# Nanobody mutations at the surface of an archaeal RelE/StbE toxin

The nanobody covered a strand and two neighbouring helices of its target, an archaeal type II toxin-antitoxin mRNA interferase of the RelE/StbE family. Structures and outcomes were computed rather than measured, with each effect obtained by comparing modelled interfaces.

Target: MMNWEISVTEEFSKQFKKHRKDGEFVKALDRKIERLKENPHSVGDRLSGNLHGYKSTRITGKLRLIFKIVLDKNEVQLTAIDHRKFDYDRFNFT

Starting nanobody: QVQLVESGGGSAQPGGSLRLSCAVSGSVGLIEYMGWFRQAPGKQRELVARIISSGSSINYADSVKGRFTISRDNGWNTVYLQSNSLKPEDSAVYYCNVEVFFPGGGGENNYWGQGTQVTVSS

The two are predicted to dock like this:
């Protein structure tokens, strides 16, 4: 049984670096990534509007992981980390 | 264990082309960037090109923009550097590099190949 590949965008990388010294955040994100490798369809909820085609799942507190499942590559792209009360319109995921 | 193996180096004439390849194997963890650095004698190692693991962002050194192209294989752990319009100042040892998240216990978050020599005649 093959695991899903994980890739990251530059936006995700920048946002991760803001939190990389928070041990609980890093541990929680790592656990989410392991679940995504196994079955990304079972993780989080689908988003709508500007973020249609993306999913989100909570990491810690108000911080959420935004990701996209790329079926033809058997890949999950980690696209952003954002605050759940924040307006998602500011992200450009092209 | 992680292994990075470069190939495709060698000699070229000014204006010529070379295609460098880097095969990445082993348990590398979560890759952030894959890329190429180079070092000429007596100089510091410098970034040539790197690509984010999703493929959505690429950075080039100013000295190679428009001449070099970085790419990777989908589903395979190989990164390429197509080096066109070569100049004598491009002569250097070229190193493949993989940068990962979640560095190991020693704090290392970069892996390097052994390097491949590129020589462009003057």
């Amino acid at each position: 049984m093959m695991n899903w590949e994980i890739s990251v965008t530059e936006e995700f990388s920048k946002q991760f670096k803001k939190h990389r010294k928070d041990g609980e955040f890093v541990k929680a994100l790592d656990r989410k990534i392991e679940r995504l490798k196994e079955n990304p369809h079972s993780v989080g909820d689908r988003l709508s509007g500007n973020l249609h085609g993306y999913k989100s799942t909570r990491i810690t507190g108000k911080l959420r992981l935004i990701f996209k499942i790329v079926l033809d590559k058997n890949e999950v792209q980690l696209t952003a980390i954002d605050h759940r009360k924040f307006d998602y319109d500011r992200f450009n995921f092209t | 264990q992680v292994q990075l193996v470069e190939s495709g180096g060698g000699s070229a004439q000014p204006g010529g082309s070379l295609r460098l390849s880097c095969a990445v194997s082993g348990s590398v963890g979560l890759i952030e960037y894959m890329g190429w650095f180079r070092q000429a004698p007596g100089k510091q190692r410098e970034l040539v090109a790197r690509i984010i693991s999703s493929g959505s962002s690429i950075n080039y050194a100013d000295s190679v923009k428009g001449r070099f192209t970085i790419s990777r294989d989908n589903g395979w752990n190989t990164v390429y550097l197509q080096s066109n319009s070569l100049k004598p100042e491009d002569s250097a040892v070229y190193y493949c590099n993989v940068e990962v998240f979640f560095p190991g216990g020693g704090g290392e978050n970069n892996y390097w190949g052994q390097g491949t020599q590129v020589t462009v005649s003057s």

Numbering is sequential along each chain, and residues belong to the nanobody unless marked as the target's. Initially, CDR2 lay along the strand, where S53 and S54 hydrogen-bonded to the backbone of target V8. In CDR1, L30 touched target I6, while F101 and F102 of CDR3 rested on the helices. Each trial was built on and compared with the current lead, the best design so far.

## The strand and nearby helix

Trial 1 introduced S53T and S56V, and predicted binding was much weaker. S53 had fitted against target S7 and V8, while S56 only grazed the target. Branched side chains may have crowded the strand, but the variant could not be placed reliably.

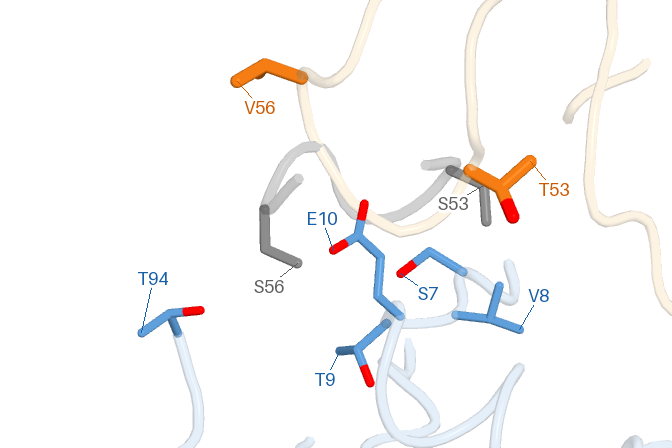
S53T and S56V near target S7, V8, T9 and E10, with old side chains gray, new ones orange and target residues blue. Dashes in these pictures mark polar contacts in a single prediction; the text counts only contacts that most of the models share.

In trial 2, Y33E and S57D had a strongly negative predicted effect. S57 had hydrogen-bonded to target E10, which Y33 also brushed. No dependable pose emerged, although repulsion between the new carboxylates and that glutamate was plausible.

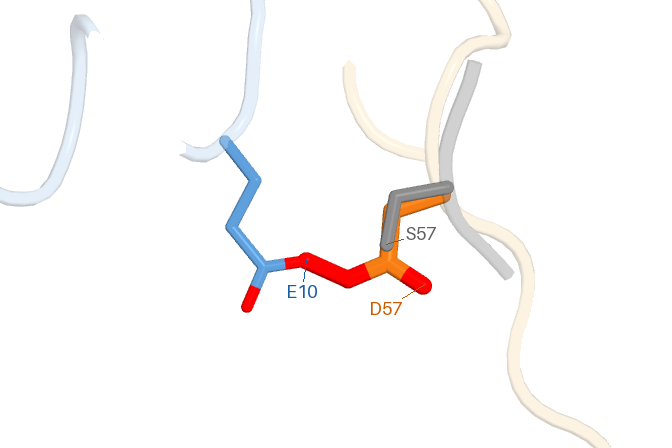
S57D beside target E10.

Trial 3 combined E32H, S54V, F101Y and F102K and was predicted to destabilize the complex greatly. The binding geometry became uncertain. The mutations removed the acid paired with target K17 and put a charge where F102 had met hydrophobic target F16, V26, L29 and I33, but no single cause was isolated.

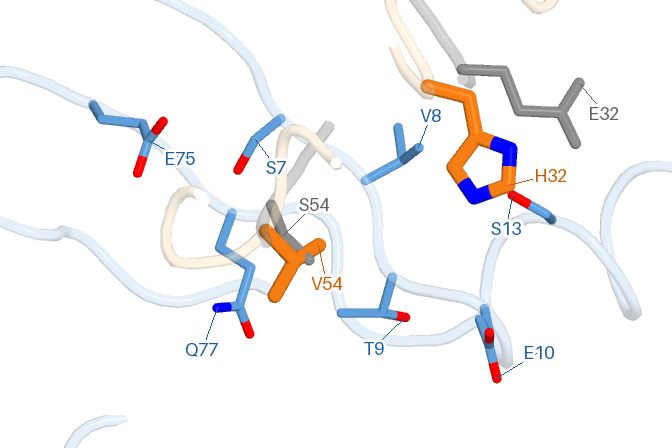
S54V and E32H near target V8, T9, S13 and Q77.

## The helical face and strand edge

Trial 4, P103L with G104R, was predicted to strengthen binding. Neither original residue had made steady contact. L103 now lay against target F16, and R104 formed a salt bridge with target D30. Elsewhere, N74 reached target K73, while F102 left target F16, V26 and I33. The new hydrophobic and charge pairings apparently outweighed that loss, and both mutations were kept.

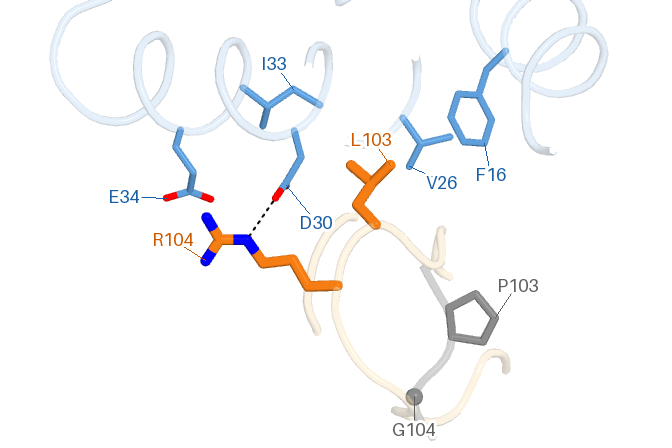
P103L and G104R near target F16, D30 and E34, with the old binder laid onto the new pose.

With L30W and S53G in trial 5, predicted binding fell sharply. L30 had contacted target I6, and S53 the strand. Tryptophan may have been too bulky, or glycine too flexible, but there was no trustworthy pose to distinguish these explanations.

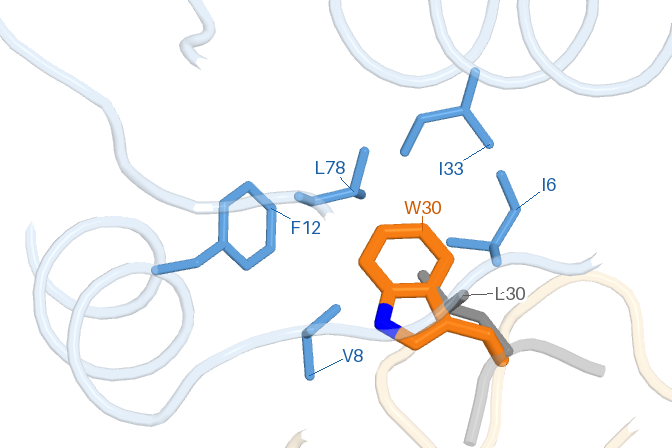
L30W among target I6, V8, F12, I33 and L78.

Trial 6 made E32A and F102P, and the predicted effect was positive. A32 gave up a hydrogen bond to target S13 and the salt bridge with target K17. F102 had already disengaged, and proline only brushed target F16 and V26. Although F101 lost target V8, L30 gained target F12 and L78, and Y33 settled against target E10, suggesting that smaller residues let their neighbours fit more closely. This variant became the current lead.

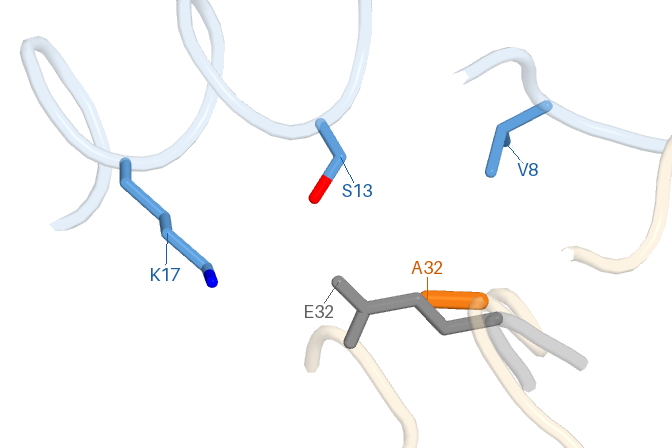
E32A near target V8, S13 and K17.

A32E, I52F, S54I and L103S, tested in trial 7, were predicted to weaken binding greatly. Their contacts could not be established. Possible causes included added bulk against the strand and removal of the leucine that had covered target F16, V26 and D30.

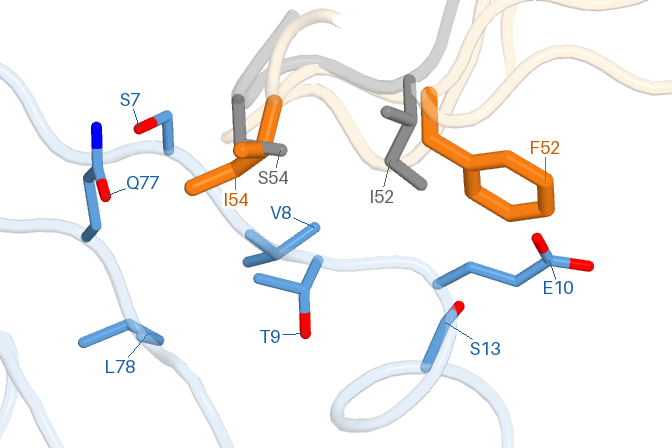
S54I and I52F near target V8, T9, E10 and Q77.

Trial 8 paired I52E with S53L and gave much weaker predicted binding. In a different pose, both positions left the strand: L53 met target D30, and E52 formed a salt bridge with target K37 while approaching the like charge of target E34. These contacts seemed a poor substitute for the original fit.

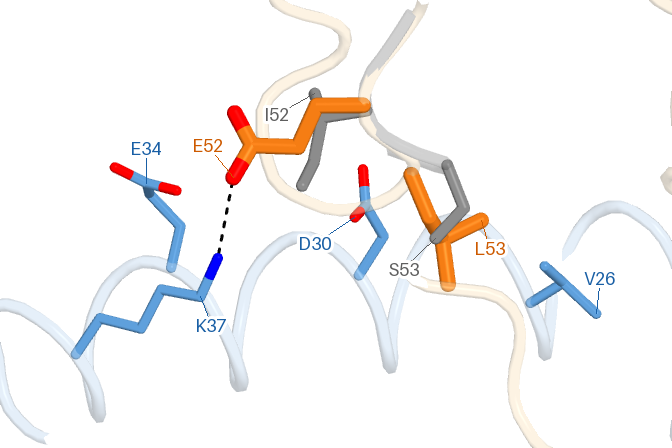
I52E and S53L near target D30, E34 and K37, with the old binder laid onto the new pose.

## The hydrophobic patch

In trial 9, F101L and L103D were predicted to destabilize the complex substantially. L101 retained target F12, S13 and F16 but lost target K17, which paired with E99 instead. D103 merely grazed target V26, and L30 lost target F12 and I33. Aspartate probably suited neither the nonpolar surface nor nearby target D30.

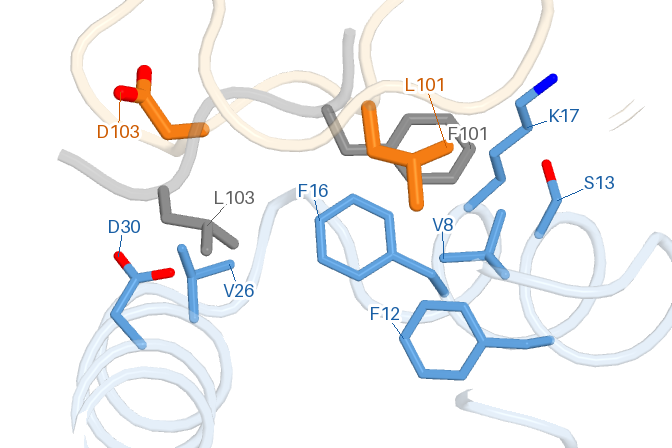
F101L and L103D near target F12, F16, V26 and D30.

The predicted effect of L30E and S57D in trial 10 was strongly negative. L30 had nestled among target I6, V8, F12, I33 and L78, and glutamate kept only the first of these. It gained a salt bridge with target K37 but lay near target E34, while D57 faced target E10 without the former hydrogen bond. Lost packing and charge repulsion were both likely costs.

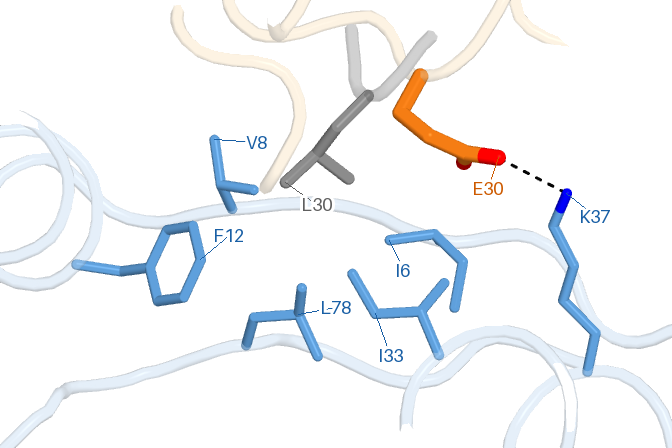
L30E near target I6, F12, I33, K37 and L78.

## The strand and its polar rim

Trial 11 introduced I52L and S53Y, making predicted binding far weaker. The original pair had spanned target S7 through E10. Tyrosine may not have fitted so near the backbone, although the variant's placement was too uncertain to tell.

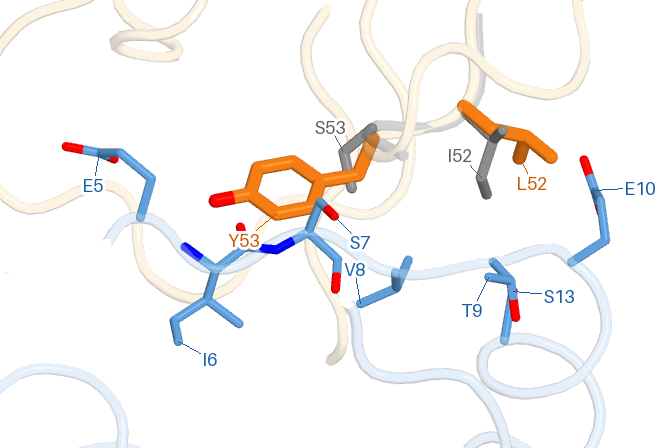
I52L and S53Y near target S7, V8, T9 and E10, with the variant laid onto the earlier design's pose.

Trial 12 combined V28P, M34L, I52V and E108D and was predicted to stabilize the complex. V52 kept target V8 and T9, but both it and S57 lost their hold on target E10. The other mutated positions made no steady contact before or after, so the contacts did not explain the gain. All four mutations entered the current lead.

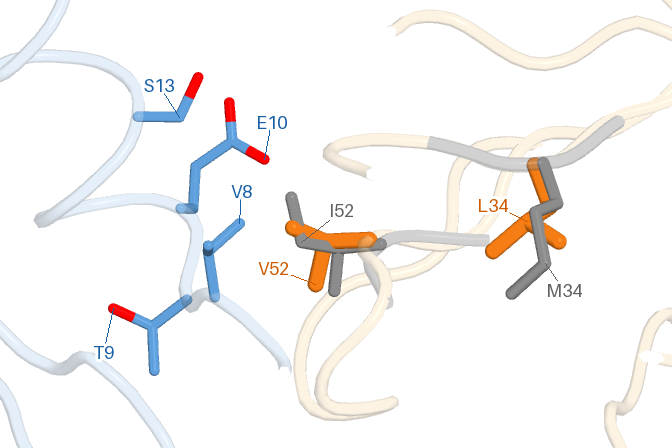
I52V and M34L with target V8, T9, E10 and S13.

For A32V, S53Y, S54V and L103H in trial 13, predicted binding was much weaker. The pose shifted, and V32 reached target S13, but Y53 and H103 had no lasting contact. V54 stayed against the strand without hydrogen-bonding to target V8. Nonpolar contact there apparently could not offset the combined losses.

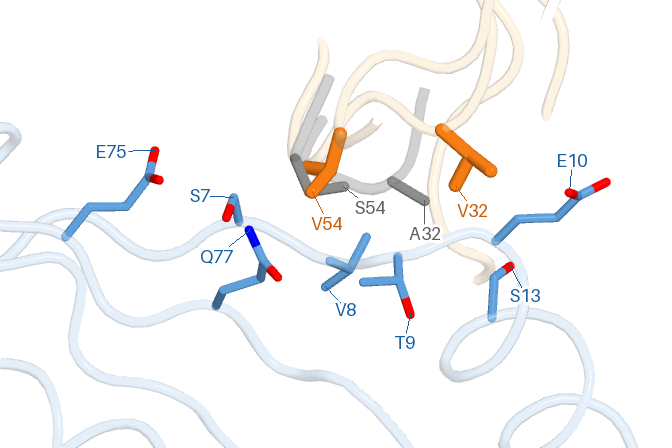
S54V and A32V near target S7, V8, T9, S13 and Q77.

Trial 14, I31V with S57F, left predicted binding about the same. Position 31 still skimmed target V8, while F57 leaned on target E10 more than serine had. This rim seemed to tolerate a ring, but neither mutation was kept.

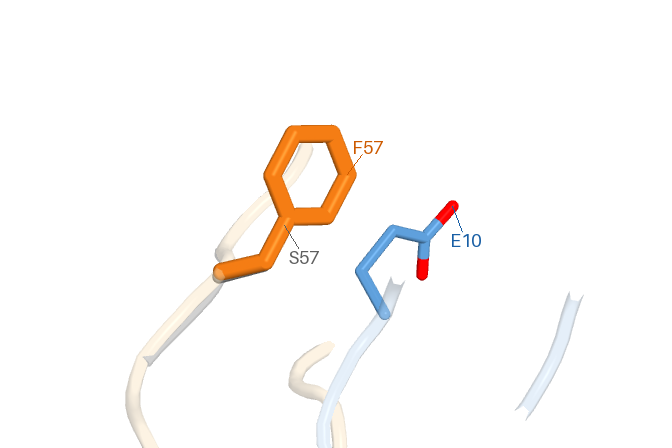
S57F beside target E10.

Y33H and S54H in trial 15 had a large negative predicted effect. Y33 had both packed against and hydrogen-bonded to target E10 and S13, whereas histidine kept only the bond to the glutamate. H54 preserved the backbone-to-backbone bond with target V8 and added a bond to target Q77, but lost serine's other bond to the strand. Either loss could have mattered.

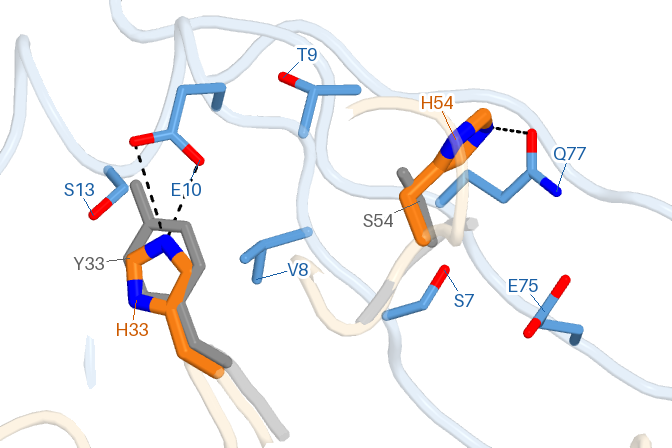
S54H and Y33H near target V8, E10, S13 and Q77.

## The surfaces beneath CDR2 and CDR3

Trial 16 introduced S53P, S54R, F101L and L103F, which were predicted to weaken binding severely. No reliable arrangement was found. Because the mutations altered both the strand-bonding serines and the residues covering target F16, their effects could not be separated.

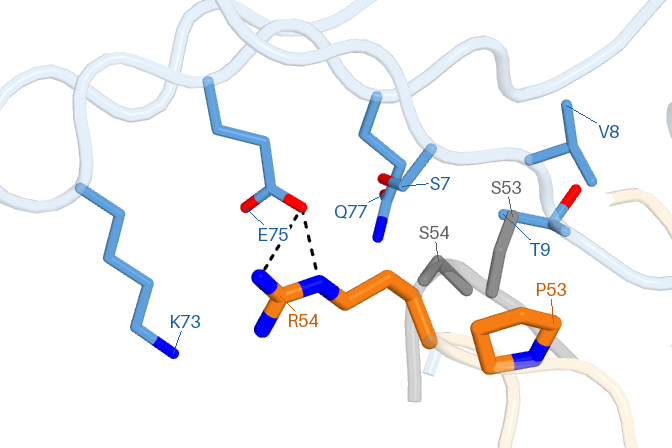
S54R and S53P near target S7, V8, T9, E75 and Q77.

In trial 17, E99D and F101V gave weaker predicted binding. D99 lost a marginal contact with target K17. V101 retained target F12 and F16 but not target S13 and K17, plausibly because valine lacked the ring's reach. L30 also lost target F12 and L78, and despite added contacts by S57, P102 and L103, the current lead stood.

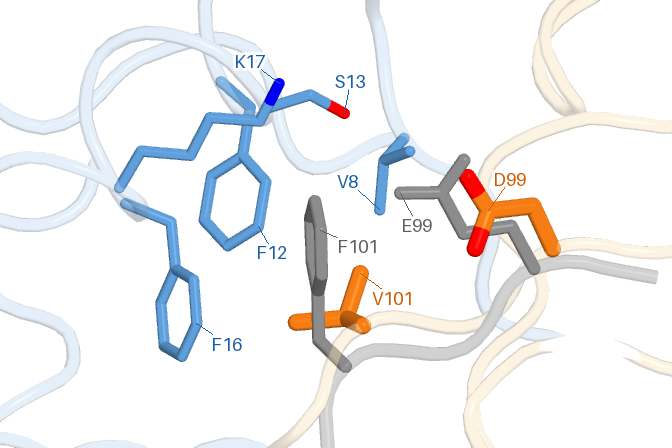
F101V and E99D near target F12, S13, F16 and K17.

## The interface as a whole

The best design came from trial 12 and carried V28P, E32A, M34L, I52V, F102P, P103L, G104R and E108D. Its modelled interface was confident, and its predicted binding was much stronger than that of the starting nanobody.

Final nanobody: QVQLVESGGGSAQPGGSLRLSCAVSGSPGLIAYLGWFRQAPGKQRELVARIVSSGSSINYADSVKGRFTISRDNGWNTVYLQSNSLKPEDSAVYYCNVEVFPLRGGGDNNYWGQGTQVTVSS

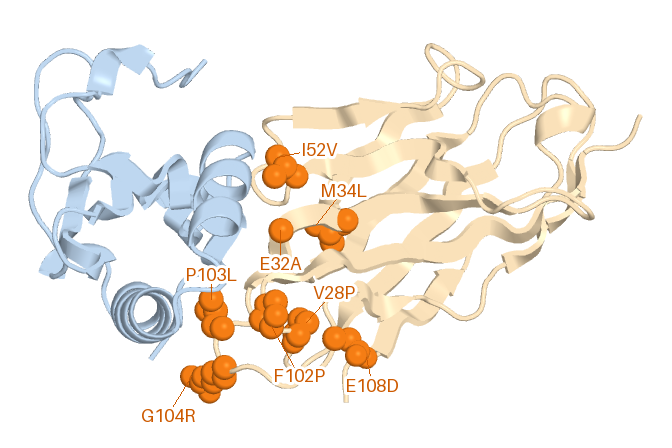
The final complex, with the target pale blue, the nanobody pale orange and side chains that differ from the start as orange spheres.

Along the strand, the predictions favored serines at 53 and 54, bonded to the backbone of target V8, beside a compact hydrophobic residue at 52. They also favored leucine at 30 in the nonpolar patch around target I6, F12 and L78, and tyrosine at 33 bridging target E10 and S13. On the helices, the preferred set was F101 and L103 around target F16, with R104 pairing with acidic target D30 and E34.

The predictions disfavored designs that replaced either serine, shortened F101, or placed acids at 30, 33, 52, 57 or 103, near hydrophobic or already negative surface. Because every trial changed several residues, these preferences remained inferences from combinations.